# A helical minibinder against a cyanobacterial DUF218 protein

A proline, set between a phenylalanine and a glutamine in a surface loop, marks one edge of the binding site on this DUF218 domain-containing protein from Cyanophyceae. The rest of the site is helical, with small and hydrophobic side chains lying among charged ones. All structures and binding outcomes here are computed, and none has been checked by experiment.

Target sequence: MVKKEVPNPEAIFVLGGGSDREVFAAEFARRHADLNVWVSTGSSAKKVEAIFEAMGISLTRLNLDYRAVDTVTNFTTMVGVFQQQEIRHVYLLTSDFHMRRARAIAFFVLGSRGITYTPVEVPCAFPQMRSKCLAESGLHVSRDVVRSIVWLLTKRTGGSVRIRIPRSL

Starting binder, 85 residues: DEYDYYYYRRRYEELEDEARFLRSLNKYYHAQGRINDASFEIAYAAYRRVARELARAGLNRADLDYLENAVDDLFDLIFDPLKAG

In silico complex, binder last:
């Protein structure tokens, strides 16, 4: 459905999980000099900073956050930050095999706060010498959709209802 | 004991994946002309030999510390020259 004007991307949002994403993100950030970069639970600060410095990117553009422990929390911890910064549209950067799960979660978490996104997939073959690619389990996608809906319902009520979230199931 | 074995084995596999990624990344930047240092392949071969010996003999914490430092050295062999360019 064609909607009203979508703003140009205002930030680069990187879902952590490996050096490949961080290297790709730094190359992408070089081509988008006007955008700050937000990395949710990436490699150590020392490693990510070294990558960005090697690409000639000022560390003032780099925002590292380590609160997330999984894909759902990558979004639920960062959505408030984007709201506070008045960021309404992000480049959503993650691997091509992870993007399906990320988009499912973004639909609920970012969408609930009026934040839209443009997917930027790190190709499985980047940097063309990777030995294998693994597809994500549909069970993980379904689990994370449920968790995203639970988050949406509890946060929309202002947090007055405490819901115990299952640890890993 | 068995918990430590699975933890150390998982860490070893993660380090192996990172080292292979760094090797691919080194070749990628070399093909672009951004890196011209041949030291990476020498260091990578040495890492591989030691990693296989340690894994065969049974991994412990000191082995993981050594391997982590070696992978960090591979990382620096890529990103130090990039900073200079």
């Amino acid at each position: 459905m064609v909607k009203k004007e979508v703003p140009n991307p205002e930030a680069i949002f990187v879902l952590g999980g490996g050096s490949d994403r961080e290297v790709f993100a730094a190359e992408f950030a070089r081509r988008h000099a006007d955008l700050n970069v937000w990395v949710s639970t990436g490699s150590s600060a020392k490693k990510v900073e070294a990558i960005f410095e090697a690409m000639g990117i000022s560390l003032t553009r780099l925002n590292l956050d380590y609160r997330a422990v999984d894909t759902v929390t990558n979004f639920t911890t960062m959505v408030g930050v984007f709201q506070q910064q008045e960021i309404r549209h992000v480049y959503l950067l993650t691997s091509d095999f992870h993007m399906r799960r990320a988009r499912a979660i973004a639909f609920f978490v970012l969408g609930s706060r009026g934040i839209t996104y443009t997917p930027v997939e790190v190709p499985c073959a980047f940097p063309q010498m990777r030995s294998k690619c693994l597809a994500e389990s549909g069970l993980h996608v379904s689990r994370d959709v449920v968790r995203s809906i639970v988050w949406l319902l509890t946060k929309r009520t202002g947090g007055s209802v405490r819901i115990r979230i299952p640890r890993s199931l | 004991d068995e918990y430590d074995y699975y933890y150390y084995r998982r860490r070893y596999e993660e380090l192996e994946d990172e080292a292979r990624f760094l090797r691919s990344l080194n070749k990628y930047y070399h093909a672009q002309g951004r890196i011209n240092d041949a030291s990476f392949e020498i260091a990578y071969a040495a890492y591989r030999r030691v990693a296989r010996e340690l894994a065969r003999a049974g991994l412990n914490r000191a082995d993981l510390d050594y391997l982590e430092n070696a992978v960090d050295d591979l990382f620096d062999l890529i990103f130090d020259p990039l900073k200079a360019g």

In the starting model, binder helix 1 lies against target S19, D20 and V23 and the loop residues F126 and P127. Binder helix 3 covers the target helix running from K47 to A54. Each mutant is made from, and compared with, the best design so far, called the baseline.

## D4->E + D76->F

Binder D4 is in helix 1 and D76 in helix 3, and neither has a steady contact with the target. With both replacements, the predicted affinity of the binder rises, and this mutant becomes the baseline.

E4 still makes no lasting contact, while F76 rests against target K46. An aromatic ring can cover the hydrocarbon stem of a lysine, so F76 is the likelier contributor, although neither replacement is tested alone.

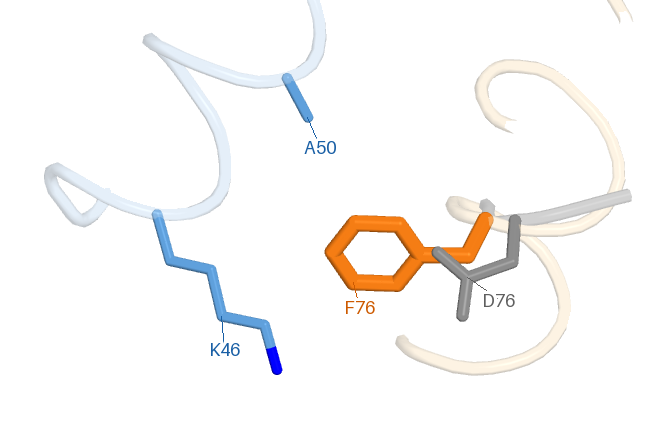
D76->F near target K46 and A50, with the old side chain in gray, the new one in orange and target residues in blue. In every panel, a dashed line is a polar contact in that particular model; only those that persist from model to model count as bonds in the text.

## K83->R

Binder K83, at the end of helix 3, lies against target E53 and A54 and forms a salt bridge with that glutamate. The K83->R variant is predicted to outperform the baseline, and it is carried forward.

R83 keeps those contacts and also reaches target A50. Elsewhere, binder R34 gains a hydrogen bond to the backbone of target A54. Arginine's broad, flat tip probably covers more of this helix while supplying the same charge.

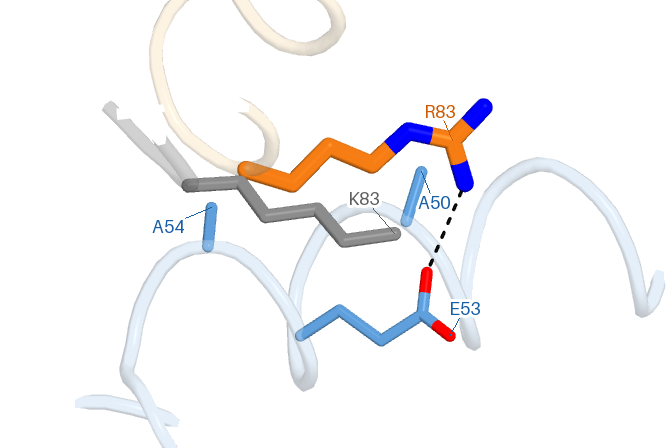
K83->R beside target A50, E53 and A54.

## F21->Y + F79->V

Binder F21 in helix 1 touches target S19, D20, V23, F126 and P127. Binder F79 in helix 3 covers target A50, I51 and A54. Carrying both replacements, the binder is predicted to bind far worse than the baseline, which stays in place.

Y21 picks up target A125 but leaves V23 and P127, and V79 reaches only A50. Binder S24 and Y28 also lose P127. Both helices seem to give up hydrophobic contact, so the loss cannot be assigned to either replacement.

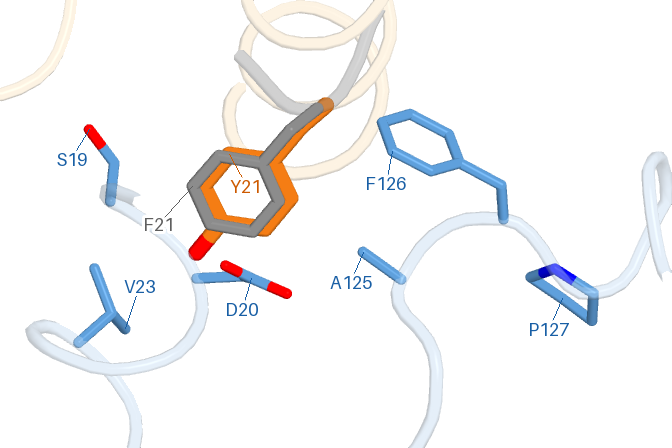
F21->Y among target S19, D20, V23, A125, F126 and P127.

## F75->W

Binder F75, in helix 3, sits against target K47 and I51. With tryptophan there, the computed affinity falls, and F75 stays.

W75 keeps both partners, adds target S19 and hydrogen-bonds to the K47 backbone. However, binder R34 loses its bond to the target A54 backbone, and R83 loses target A50. The larger ring may nudge its neighbors out of position, costing more than it adds.

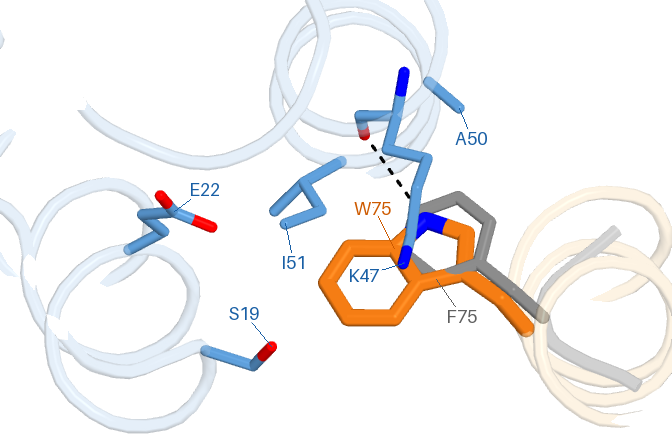
F75->W with target S19, E22, K47, A50 and I51.

## F75->I

The same phenylalanine over target K47 and I51 now becomes a smaller, branched residue. This variant's predicted binding falls far short of the baseline, and it is dropped.

The model finds no reliable placement for the binder, so there are no new contacts to read. Together with the tryptophan result, this suggests that the position needs a ring of about phenylalanine's size, and that hydrophobicity alone is not enough.

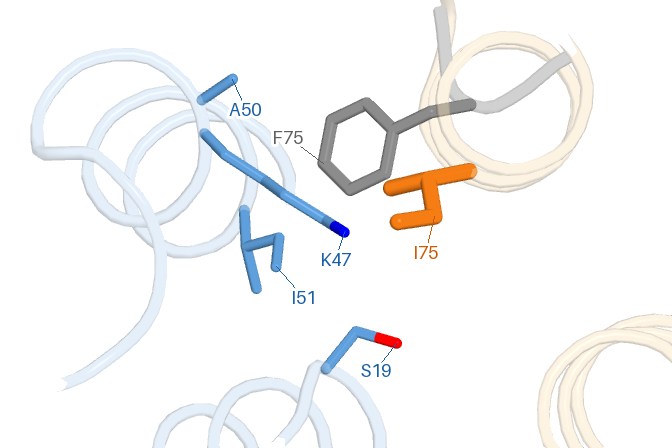
F75->I with target S19, K47, A50 and I51.

## F75->D + R83->V

Binder F75 covers target K47 and I51, while R83 spans target A50, E53 and A54 and holds the salt bridge. Carrying this pair, the binder is expected to bind much worse than the baseline, and neither replacement is kept.

Again the binding arrangement is uncertain. Aspartate would put a charge against a hydrophobic isoleucine, and valine cannot form a salt bridge. Either could account for the result.

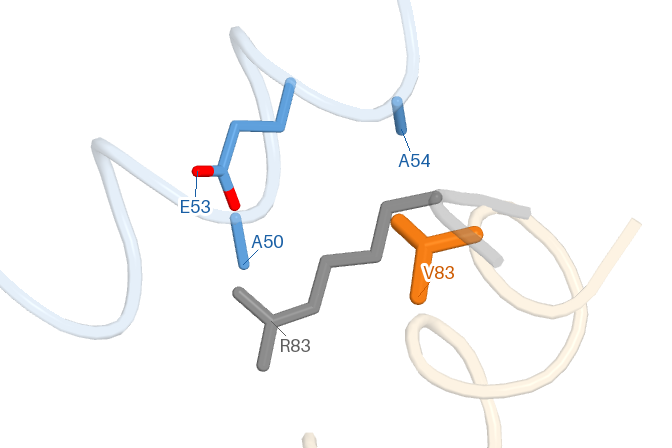
R83->V near target A50, E53 and A54, with the variant laid onto the earlier design's pose.

## Y29->F + D72->S

Binder Y29 in helix 1 rests on target M55, and binder D72 in helix 3 forms a salt bridge with target K47. With these replacements, predicted affinity drops sharply, and the baseline stands.

F29 still touches M55, but S72 only grazes K47, and binder S24 loses target P127. The missing salt bridge is a plausible cause, though removal of the tyrosine hydroxyl may also matter.

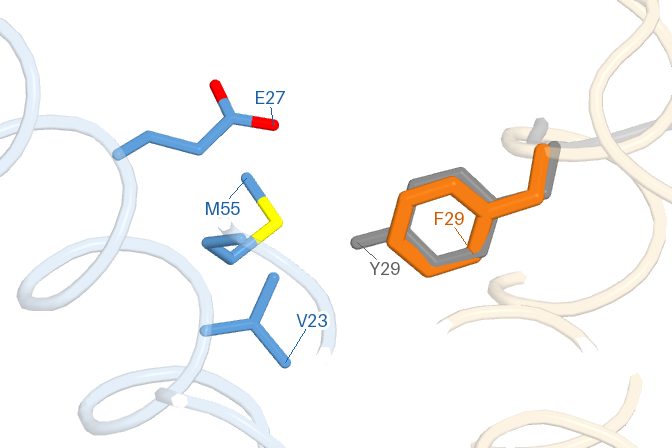
Y29->F beside target V23, E27 and M55.

## D72->W

Here binder D72, the charged partner of target K47, is replaced alone. The variant underperforms the baseline by a wide margin in the prediction and is set aside.

W72 leans on target K46, and the binder shifts. Binder F76 loses K46, while R34 and L82 lose their contacts with target A54. The bulky ring apparently takes the place of F76 on the lysine, and it forfeits the salt bridge as well.

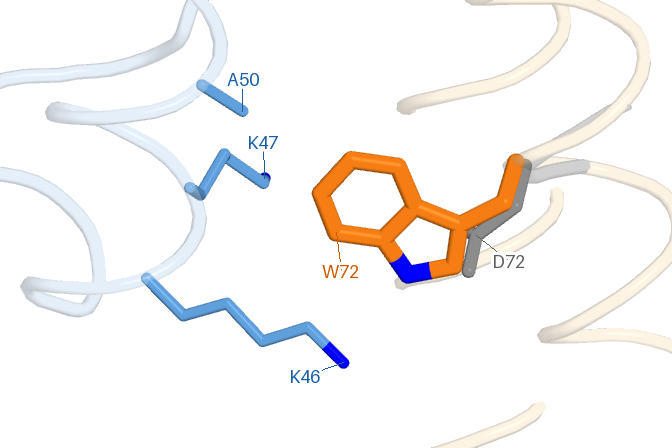
D72->W near target K46, K47 and A50, with the old binder laid onto the new pose.

## E18->K

Binder E18, in helix 1, hydrogen-bonds to target S19. Carrying lysine instead, the binder is modelled to bind far worse than the baseline, so E18 remains.

K18 finds no steady partner, and binder Y28 loses target P127, although D17 gains a contact with target M129. Lysine cannot accept a hydrogen bond as the carboxylate can, and its positive charge may be unwelcome near target K47.

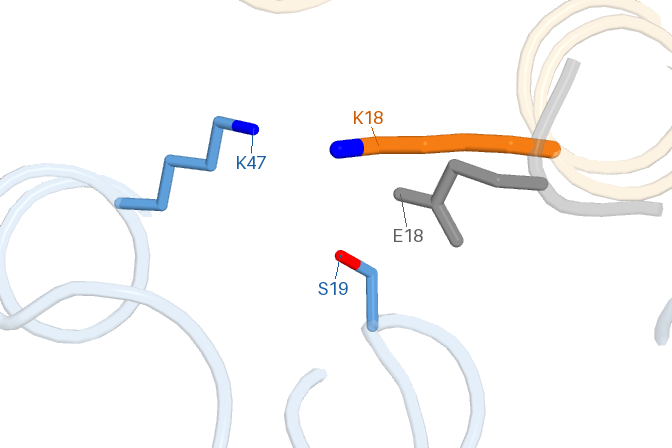
E18->K near target S19 and K47.

## F79->L

Binder F79 lies across target A50, I51 and A54. With leucine there, the expected affinity declines, and F79 is retained.

L79 touches the same residues, so its own contacts do not explain the decline. Elsewhere, binder E18 and R34 gain salt bridges, but F76 loses target K46, and R34 and L82 lose target A54. The broad ring may seat helix 3 better on this alanine-rich patch than smaller aliphatic side chains do.

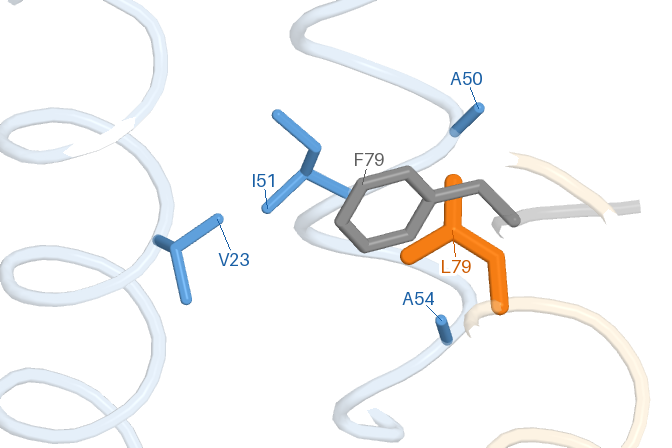
F79->L over target V23, A50, I51 and A54.

## L25->W

Binder L25, in helix 1, fits against target V23 and P127. The tryptophan variant's computed binding is far below the baseline's, and it is not carried forward.

W25 keeps V23 but turns toward target E27 and M55, and the binder moves. Binder F21 and S24 come off P127, and Y29 comes off M55. The ring seems too large for this space and appears to pull helix 1 away from the loop.

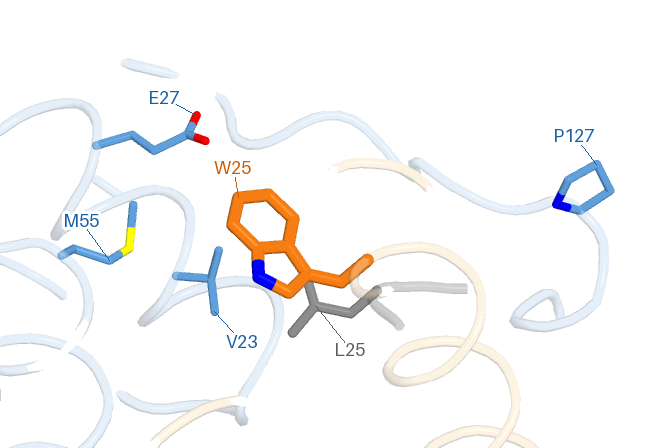
L25->W among target V23, E27, M55 and P127.

## F76->N + R83->W

Binder F76 lies along target K46 and K47, and R83 pairs with target E53 while touching A50 and A54. Carrying both replacements, the binder is predicted to bind much worse than the baseline, which is unchanged.

No dependable complex emerges. Helix 3 probably suffers from losing the ring over the lysines, the charge beside the glutamate, or both.

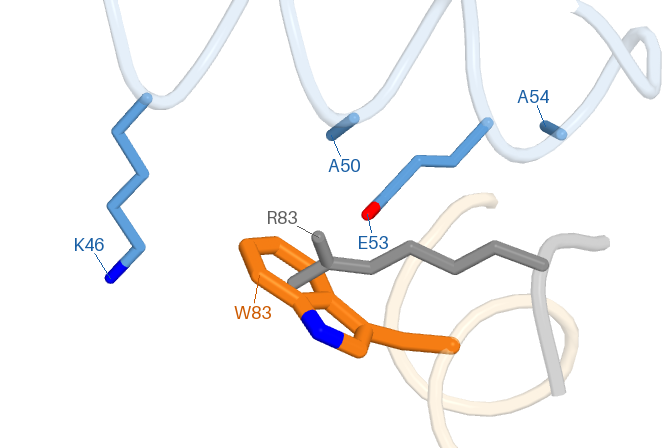
R83->W with target K46, A50, E53 and A54.

## L25->I + D72->P

Binder L25 contacts target V23 and P127, and D72 bridges to target K47. With this pair, the modelled affinity falls steeply, and both replacements are discarded.

The binder relocates, with I25 on target V146 and P72 just brushing target S142, both outside the original site. Proline removes the salt bridge and tends to disrupt a helix, which may explain the move. The effect of isoleucine alone is unknown.

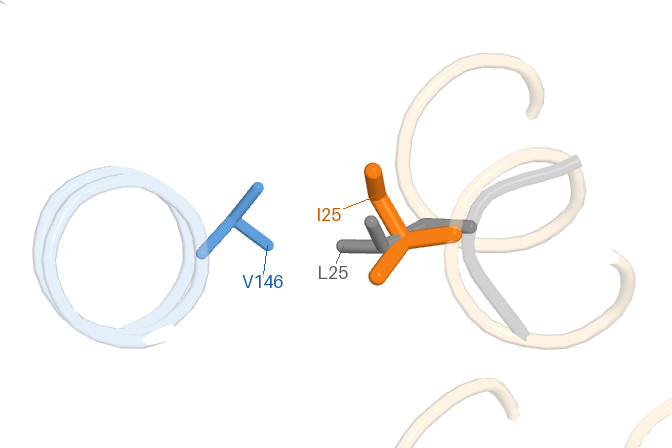
L25->I near target V146, with the old binder laid onto the new pose.

## S24->D + E53->L

Binder S24 in helix 1 touches target P127. The binder's own E53, in helix 2, has no steady target contact. This variant's predicted binding surpasses the baseline, and it becomes the new one.

D24 keeps P127 and extends to target Q128, with which it forms a hydrogen bond. A carboxylate is a good acceptor for a glutamine amide, so this is the likelier source of the gain. L53 stays off the target, but an effect on the binder's fold cannot be excluded.

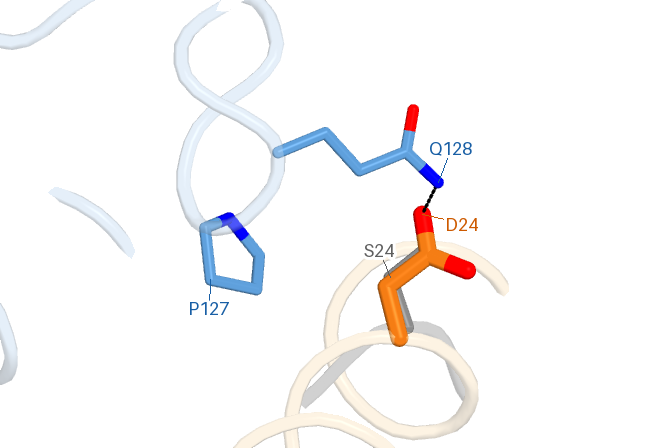
S24->D beside target P127 and Q128.

## F21->N

Binder F21 sits among target S19, D20, V23, F126 and P127. Carrying asparagine there, the binder is expected to bind worse than the baseline, and F21 is kept.

N21 touches only D20, to which it hydrogen-bonds. Binder L25 picks up target S19 and P127, while F79 and L82 lose target A54. The polar bond probably cannot make up for a ring that links the target's helix to its loop.

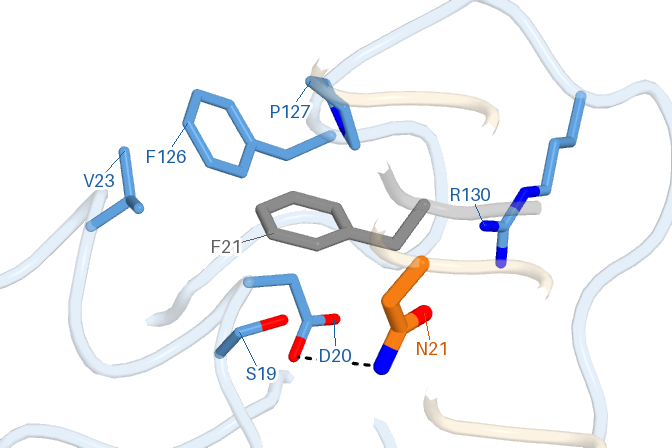
F21->N among target S19, D20, V23, F126, P127 and R130.

## The resulting design

The best design overall carries D4->E + S24->D + E53->L + D76->F + K83->R. It is predicted to bind far better than the starting design, and its interface is modelled with confidence.

Final sequence: DEYEYYYYRRRYEELEDEARFLRDLNKYYHAQGRINDASFEIAYAAYRRVARLLARAGLNRADLDYLENAVDDLFFLIFDPLRAG

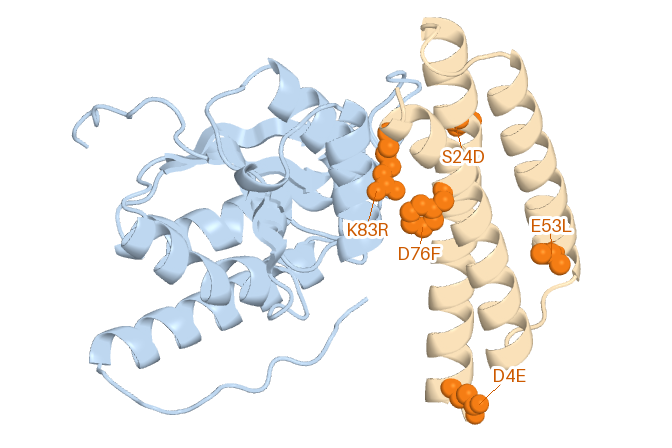
The whole final complex, with the target in pale blue, the binder in pale orange and side chains that differ from the start as orange spheres.

## What this target wants

On binder helix 1, the predictions favor phenylalanine at 21, spanning target V23 and the F126 and P127 loop, with leucine at 25 beside it. They also favor carboxylates at 18 and 24, facing target S19 and Q128, though D24 is tested only alongside L53. Binder Y28 on target P127, Y29 on M55 and E27, and R34 on E27 and A54 complete this side.

On helix 3, they favor phenylalanines at 75 and 79 over the target's I51 patch, and probably another at 76 along K46 and K47. Complementary charges flank these rings: aspartate at 72 for target K47 and arginine at 83 for target E53.

The predictions disfavor tryptophan at 25, 72 or 75, smaller side chains at 21, 75 or 79, and lysine at 18. Every mutant that removes the charge at 72 or 83 also fares badly, though most carry a second replacement. The modelled gains come with added contacts at the edges of the site, while the central aromatic residues and the salt bridges stay in place.